The target is a MaoC-like domain-containing protein from unclassified Candidatus Rokubacteria.

Target sequence: MPRYYFEDFKVGDAWVFGTWSLSKEEMLAFAREHDPQPIHADEAAAARTPFGGVIASGWQTTLRCIRMFVDGLMAETAGLASPGLDELRWHKPVRAGEVISARAEVIEVGESRSRPDRGRVHFLISGVDAGGEPVMSAKGFFFVARRPPAQP

Starting binder sequence: MPAVRVNNPREDIRALRRSRSRRFRLPREIRALYDELERLTRRFDVTPREFAELLERLDIVEAADRLGNDALVREYARRLRRLIRRVARAH

Folding the sequences together gives this model.
Amino acid sequence: MPRYYFEDFKVGDAWVFGTWSLSKEEMLAFAREHDPQPIHADEAAAARTPFGGVIASGWQTTLRCIRMFVDGLMAETAGLASPGLDELRWHKPVRAGEVISARAEVIEVGESRSRPDRGRVHFLISGVDAGGEPVMSAKGFFFVARRPPAQP
Amino acid sequence: MPAVRVNNPREDIRALRRSRSRRFRLPREIRALYDELERLTRRFDVTPREFAELLERLDIVEAADRLGNDALVREYARRLRRLIRRVARAH
Repeated sequence: MPRYYFEDFKVGDAWVFGTWSLSKEEMLAFAREHDPQPIHADEAAAARTPFGGVIASGWQTTLRCIRMFVDGLMAETAGLASPGLDELRWHKPVRAGEVISARAEVIEVGESRSRPDRGRVHFLISGVDAGGEPVMSAKGFFFVARRPPAQP
Repeated sequence: MPAVRVNNPREDIRALRRSRSRRFRLPREIRALYDELERLTRRFDVTPREFAELLERLDIVEAADRLGNDALVREYARRLRRLIRRVARAH
């Protein structure tokens, strides 16, 4: 039984999921497979840039935050589907060993126009550095089932 | 680590402290931060948004401590205390 249904979400609700970090090895492996820009995948090349070394692929920082969002909230929610993200931003570089906090906030709730058995919950999902500044943020809608009616 | 739904800061910080004390030996510096946060939430009606920011900073301090990086623990604790003072002044 899911812990959360559509009716359990209100604008301003928030969750803090804990922290993540990336080793340099993790960053290089991901970049070489998925995002092999030199600033992510090539230590010598990255060292010659203003970054002074490799920085994480934004896709990898996003997947870290999404995994924590899934594990900490959506795995316990009566989720039906998501049409995707309507915004994704990479605000700051993330370096090896940097500790990032993941959070989510409900920024909108609404009816599903075509399906009355569910609603739409709009989340702002963020990775936040030690100074409180976002490094990554994403907005996305999730369809969430309404609580089933009590059986007669 | 279980996610913290931010809706009752006073109860949430106490529950979090109990849970983490069972899993980790909390150093004196970390215990002092919990004492300060508990006082803040007893004295003021800390909003869920304010508490989420405080919790993020606390999590980062504890992560630095588990890595054994004392310099980062001191730096991040200073940032958390600055935020505690800012929240207190806002009330």

Nothing here is measured; structures and binding effects alike are computational predictions.

The first design gives the binder asparagine in place of Arg5, lysine in place of Glu56 and valine in place of Ile60. Arg5, in the N-terminal loop, lies against the target's Tyr4 and Trp15, hydrogen-bonds to its Asp8 backbone and forms a salt bridge with its Asp13. On helix 3, Glu56 pairs with target Arg103, and Ile60 covers target Val99 and Ala130. The combination is predicted to bind far worse than the start, which remains the incumbent. No reliable pose emerges, but removing both salt bridges and putting a positive charge beside Arg103 are plausible causes.

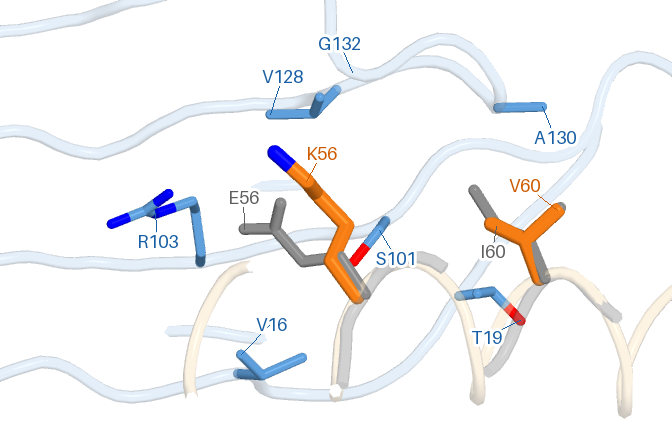
Lys56 and Val60 (orange) in place of Glu56 and Ile60 (gray), with target Val16, Ser101, Arg103 and Ala130 (blue). In every panel, a dashed line is a polar contact in that particular model; the text follows the consensus of the predictions, so the two can differ.

Next come methionine in place of Arg5, lysine in place of Ala52 and histidine in place of Arg57. On helix 3, Ala52 grazes target Val16, while Arg57 hydrogen-bonds to the target backbone at Ala130 and Gly131. The calculation strongly disfavors this design. Its placement is uncertain, though methionine cannot reproduce the polar interactions of Arg5, and histidine may lack the reach of Arg57.

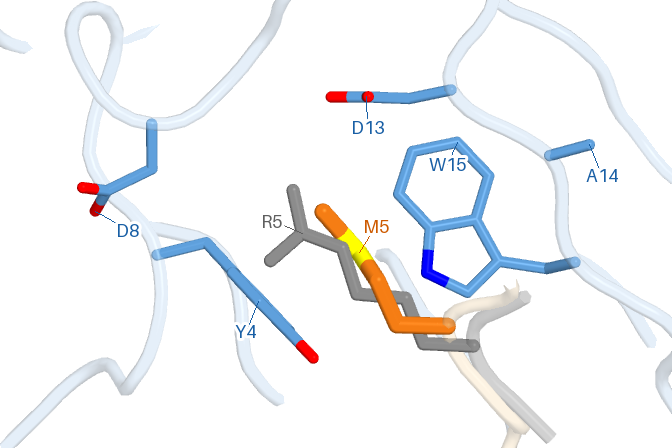
Methionine in place of Arg5, with target Tyr4, Asp8, Asp13 and Trp15.

Another design has leucine in place of Val6, aspartate in place of Glu53 and glutamine in place of Arg57. Val6 rests on target Ala14 and pairs with its backbone; Glu53, on helix 3, only brushes target Arg103. The replacements are expected to reduce affinity greatly. With no trustworthy bound structure, the cause cannot be assigned.

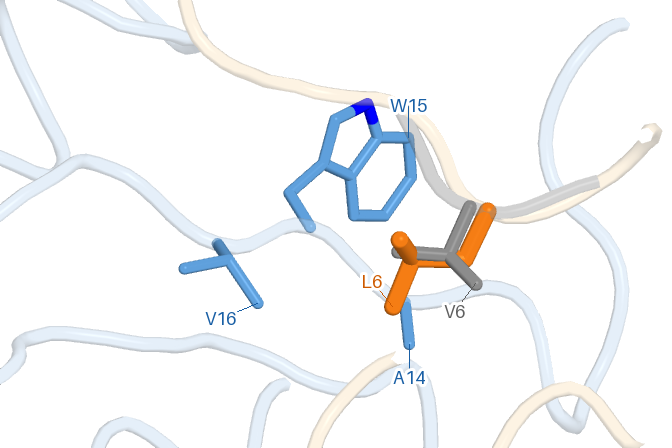
Leucine in place of Val6, with target Ala14, Trp15 and Val16.

Helix 3 now takes arginine in place of Glu53, asparagine in place of Asp59 and arginine in place of Leu67. The old residues only skim the target, at Arg103, at Val16, Gly18 and Thr19, and at Val99, respectively. This design is predicted to bind better and becomes the incumbent. Arg67 gains a hydrogen bond to target Ser21, Asn59 remains peripheral, and Arg53 sits near the like charge of Arg103. The new bond or the removal of acidic groups may outweigh that repulsion, but the effects are not separated.

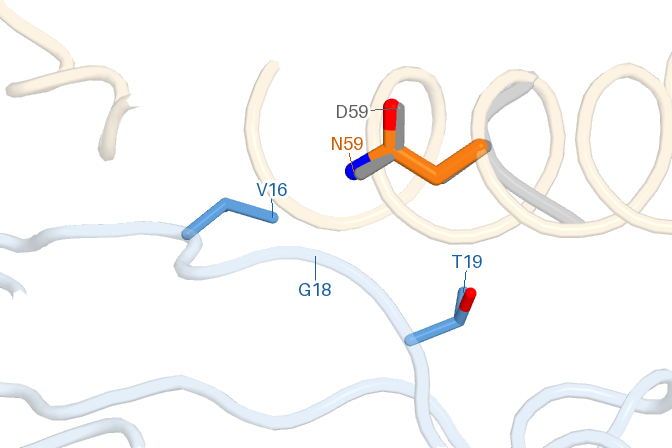
Asparagine in place of Asp59, with target Val16, Gly18 and Thr19.

Threonine in place of Pro48 alters a helix 3 position with no persistent target contact. Predicted binding is essentially unchanged, and proline stays. The threonine just reaches target Gly12, probably too lightly to matter.

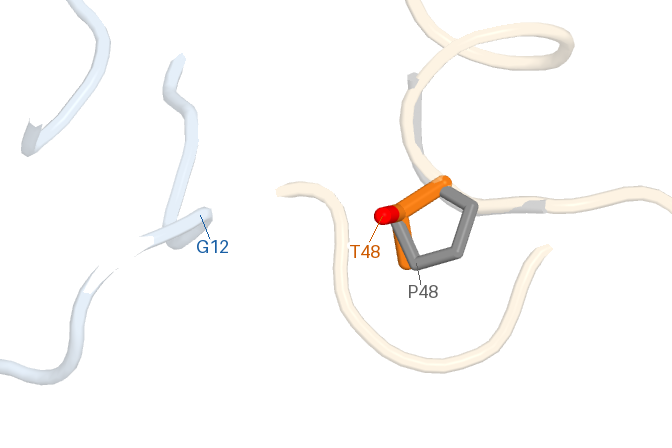
Threonine in place of Pro48, with target Gly12.

Phenylalanine in place of Leu55 changes a helix 3 side chain that leans on target Val16. It is predicted to impair binding and is dropped. The ring meets the same valine, so the contacts offer no explanation; perhaps leucine's smaller, more flexible shape fits better.

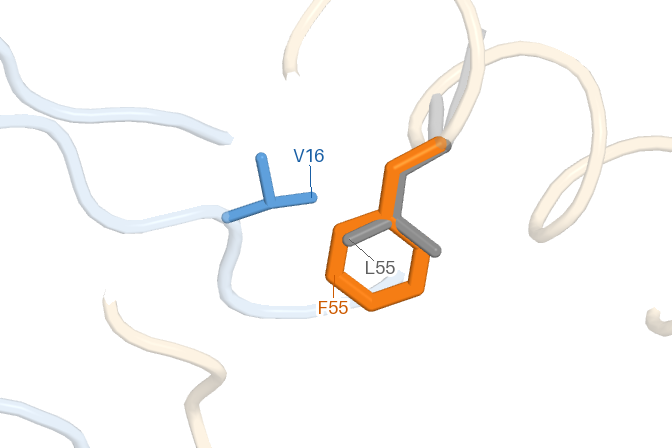
Phenylalanine in place of Leu55, with target Val16.

Aspartate in place of Glu56 shortens the acid that pairs with target Arg103 and lies across target Val16, Ser101 and Val128. The calculation favors it, making this the incumbent. Asp56 gives up Val16, keeps the salt bridge and adds a hydrogen bond to Ser101. Being one methylene shorter apparently positions the carboxylate to serve both polar partners, with less flexibility to lose.

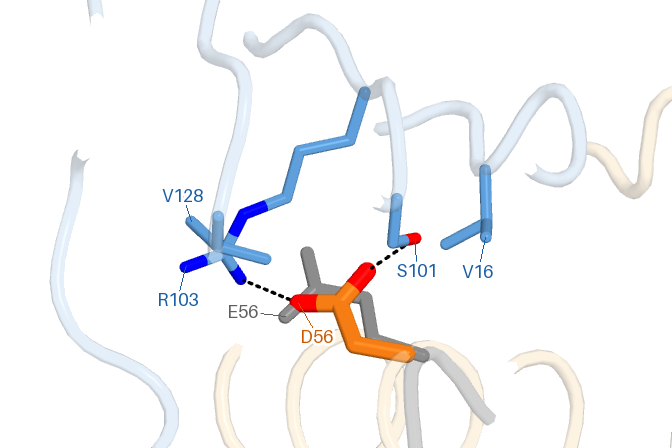
Aspartate in place of Glu56, with target Val16, Ser101, Arg103 and Val128.

The following design combines lysine in place of Arg5, tyrosine in place of Val6 and leucine in place of Ile60. Their target partners include Asp13, Ala14 and Val99, respectively. Binding is predicted to be much worse, and the incumbent stands. The binder cannot be placed reliably. Lysine keeps the charge but lacks arginine's flat, hydrogen-bonding guanidinium group, and tyrosine may crowd the backbone pairing.

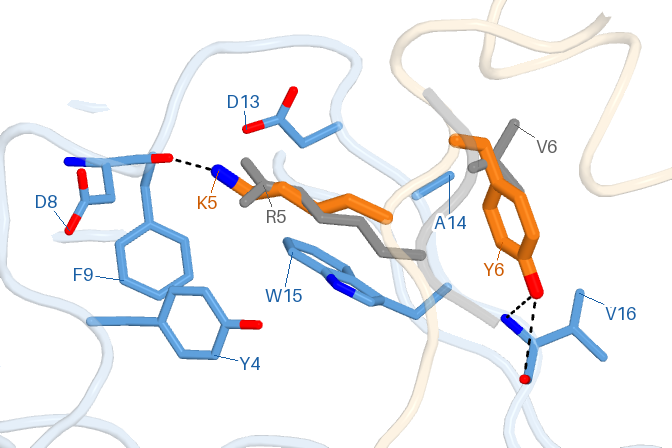
Lysine and tyrosine in place of Arg5 and Val6, with target Tyr4, Asp8, Asp13, Ala14 and Trp15.

Valine in place of Ala52 enlarges a residue that hardly reaches target Val16 and Arg103. The replacement is expected to enhance affinity and joins the incumbent. Val52 settles against both residues, suggesting that its methyl groups fill a small gap. Elsewhere, binder Arg57 regains a hydrogen bond to the target's Ala130 backbone, while binder Asp56 loses its packing against Arg103 but keeps the salt bridge.

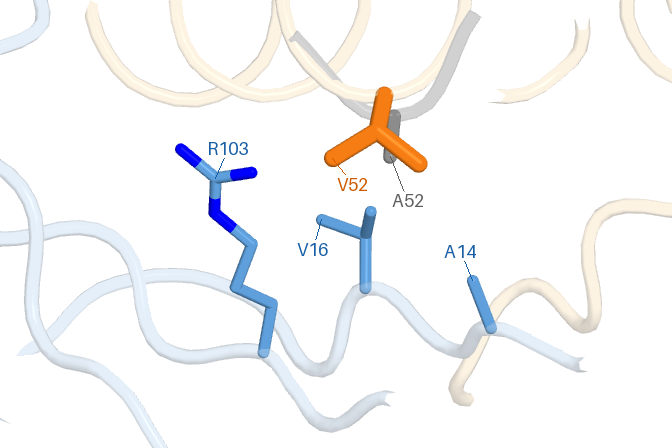
Valine in place of Ala52, with target Ala14, Val16 and Arg103.

Alanine in place of Val4 comes with phenylalanine in place of Val6 and lysine in place of Asn59. The valines pair with the target backbone at Val16 and Ala14, while Asn59 is marginal. This set is heavily disfavored by the calculation. Ala4, Phe6 and Lys59 touch target Trp15, Ala14 and Val16, respectively, but both backbone hydrogen bonds disappear, and binder Ala3 leaves target Phe17 and Gly72. The loop seems to have slipped from its pairing with the strand.

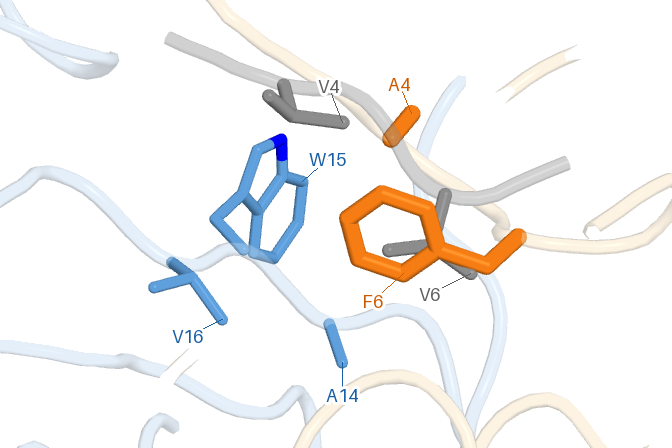
Alanine and phenylalanine in place of Val4 and Val6, with the old binder superposed on the new pose beside target Ala14, Trp15 and Val16.

Leucine in place of Val6 returns, now with histidine in place of Arg67 and leucine in place of Arg79. In the incumbent, Arg67 hydrogen-bonds to the target's Ser21 and Gly97 backbone, and Arg79, on helix 4, skirts target Ala130 and Gly131. The design is predicted to bind far worse. Leu6 keeps valine's contacts with target Ala14 and Leu79 meets Ala130, but His67 disengages and binder Val52 loses target Val16. That lost packing may contribute, though the contacts hardly explain so large a drop.

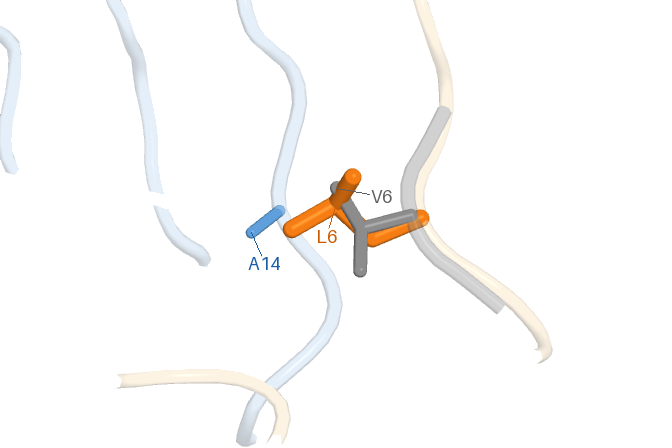
Leucine in place of Val6, with target Ala14.

Alanine in place of Val6, on its own, trims the side chain resting on target Ala14. It is expected to reduce affinity, so valine stays. The backbone hydrogen bond survives while the packing vanishes, which suggests that valine's side chain contributes in its own right.

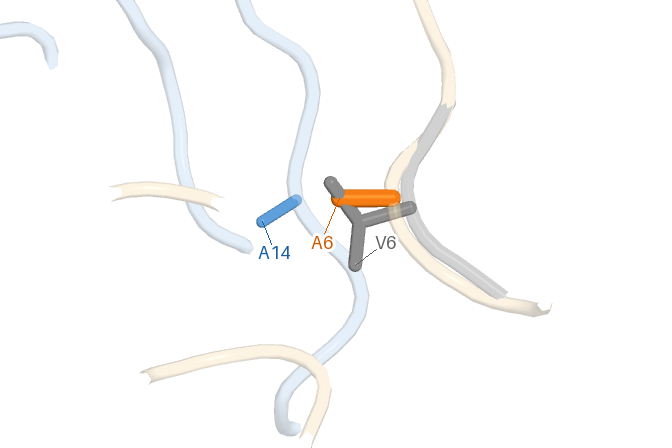
Alanine in place of Val6, with target Ala14.

The binder then receives glutamate in place of Asn59, lysine in place of Arg67 and arginine in place of Tyr76. Asn59 borders target Val16, Arg67 bonds to target Ser21 and Gly97, and Tyr76, on helix 4, covers target Ala130. The calculation disfavors the combination. Glu59 presses on target Val16 and Gly18, Lys67 loses the hydrogen bonds, and Arg76 retains Ala130. Binder Val52 and Ile60 lose target Val16 and Val99, respectively, so helix 3 may be seated less well.

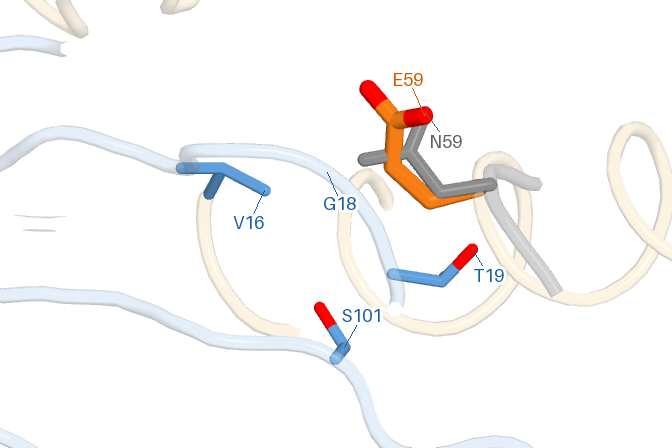
Glutamate in place of Asn59, with target Val16, Gly18, Thr19 and Ser101.

Tryptophan in place of Leu55 and tyrosine in place of Asn59 change two neighbors of target Val16, accompanied by leucine in place of Arg79, near target Ala130. Together they are predicted to impair binding severely. Both rings contact Val16, Tyr59 also reaches target Gly18, and Leu79 lies on Ala130, yet binder Val52 again loses Val16. The added bulk may prop the helix away from its closer fit.

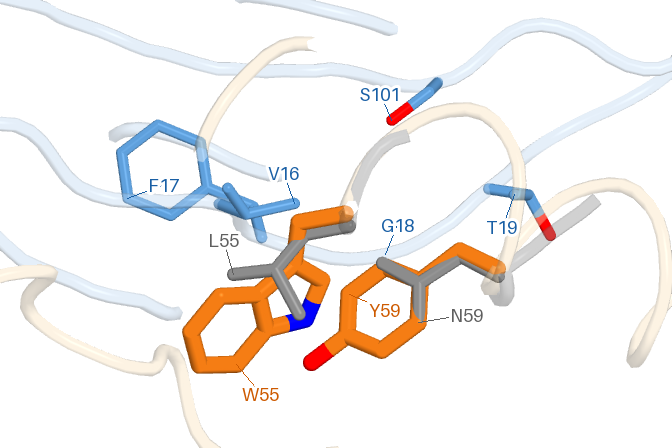
Tryptophan and tyrosine in place of Leu55 and Asn59, with target Val16, Phe17, Gly18 and Thr19.

Glutamine in place of Ala3 lengthens a loop residue tucked against target Phe17 and Gly72. This design is predicted to bind worse and is set aside. Gln3 keeps both contacts and adds a hydrogen bond to the Gly72 backbone, so the contacts do not account for the result. Desolvating and ordering the amide may cost more than the bond returns.

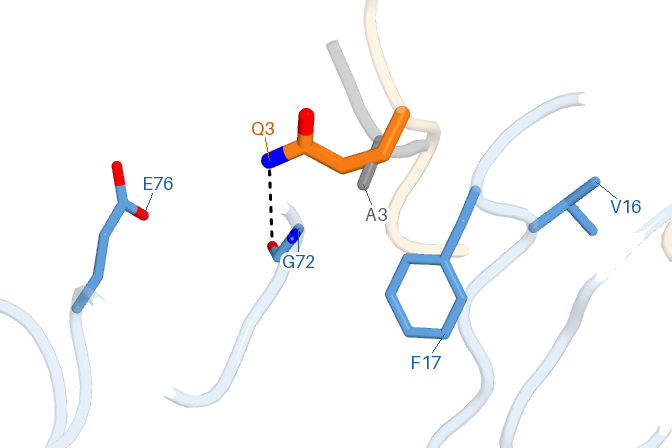
Glutamine in place of Ala3, with target Val16, Phe17, Gly72 and Glu76.

Alanine in place of Arg67 removes the side chain that bonds to target Ser21 and Gly97. The calculation is indifferent, and the incumbent stays. Ala67 makes no lasting contact, implying that those bonds are worth little, perhaps because water substitutes readily.

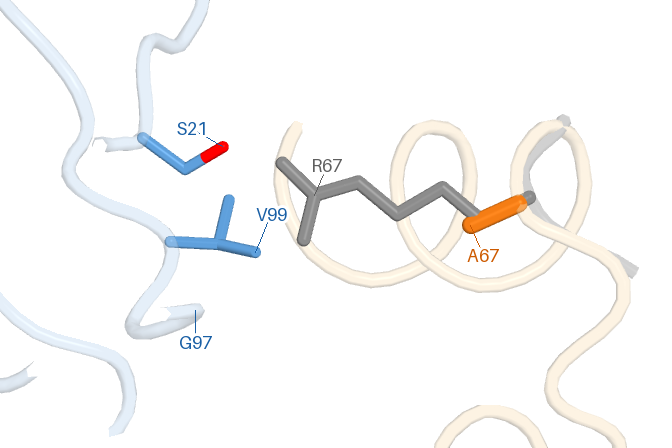
Alanine in place of Arg67, with target Ser21, Gly97 and Val99.

Methionine in place of Arg67 offers the same partners a long, nonpolar chain. Expected affinity is about the same, so it is not adopted. Met67 only grazes target Gly97 and Val99, apparently burying little surface, and binder Arg57 loses its bond to target Ala130 without evident cost.

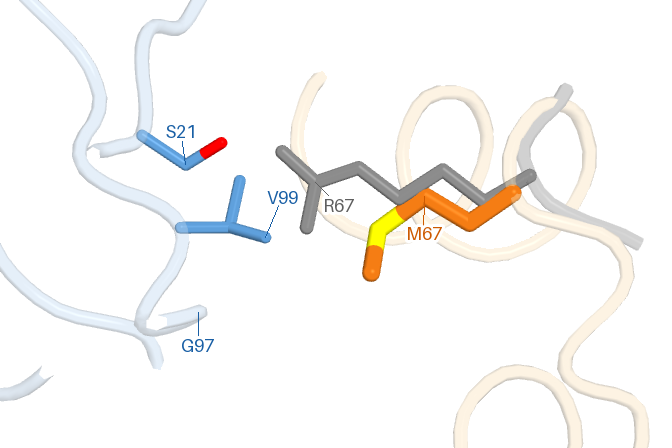
Methionine in place of Arg67, with target Ser21, Gly97 and Val99.

Asparagine in place of Arg67 puts a short amide where arginine reaches target Ser21 and Gly97. It is predicted neither to improve nor to impair binding, and arginine remains. Asn67 finds no stable partner. Such tolerance suggests that the earlier joint gain owes more to binder position 53 or 59, or to losing Leu67, than to arginine's hydrogen bonds.

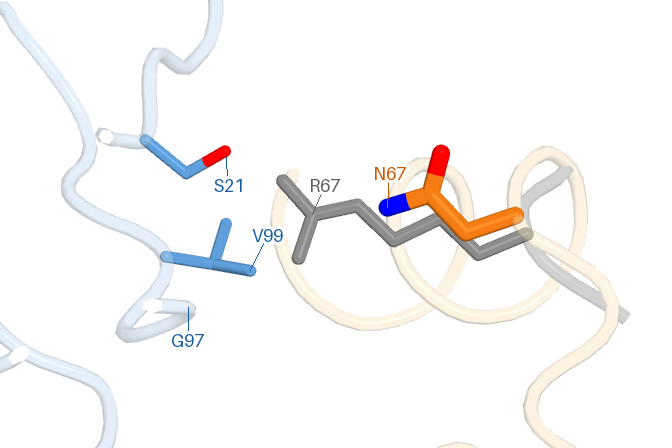
Asparagine in place of Arg67, with target Ser21, Gly97 and Val99.

The best design overall carries Val52, Arg53, Asp56, Asn59 and Arg67. It is predicted to bind far better than the start, with a confidently modelled interface.

Final binder sequence: MPAVRVNNPREDIRALRRSRSRRFRLPREIRALYDELERLTRRFDVTPREFVRLLDRLNIVEAADRRGNDALVREYARRLRRLIRRVARAH

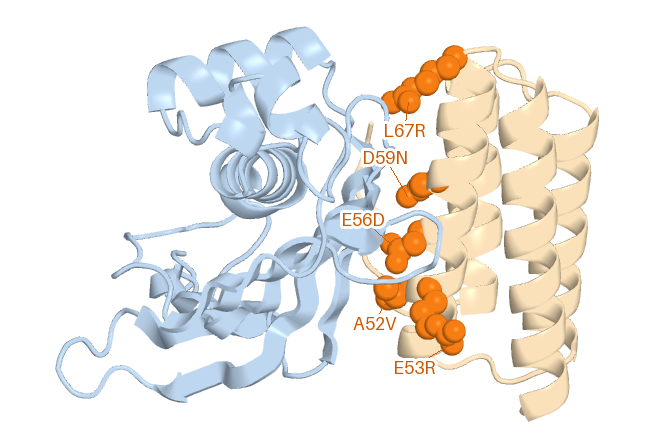
The whole final complex, with the target pale blue, the binder pale orange and side chains that differ from the start as orange spheres.

The predictions favor a binder whose N-terminal loop pairs with the target strand at Ala14 and Val16. In that loop, alanine is preferred to glutamine at position 3, and valine to alanine at 6. Val4 and Arg5 are best retained and larger residues at 6 avoided, although that evidence comes only from combined replacements.

On binder helix 3, the clearest preferences are a small branched hydrophobe at 52, leucine over an aromatic at 55, and a short acid at 56 that engages target Ser101 and Arg103. Binder Arg57, Ile60 and Tyr76 complete the modelled interface around target Ala130, though none is tested alone, while binder position 67 tolerates varied side chains. Above all, the predictions favor compact residues around target Val16 and an undisturbed backbone pairing over bulky side chains that merely add contacts.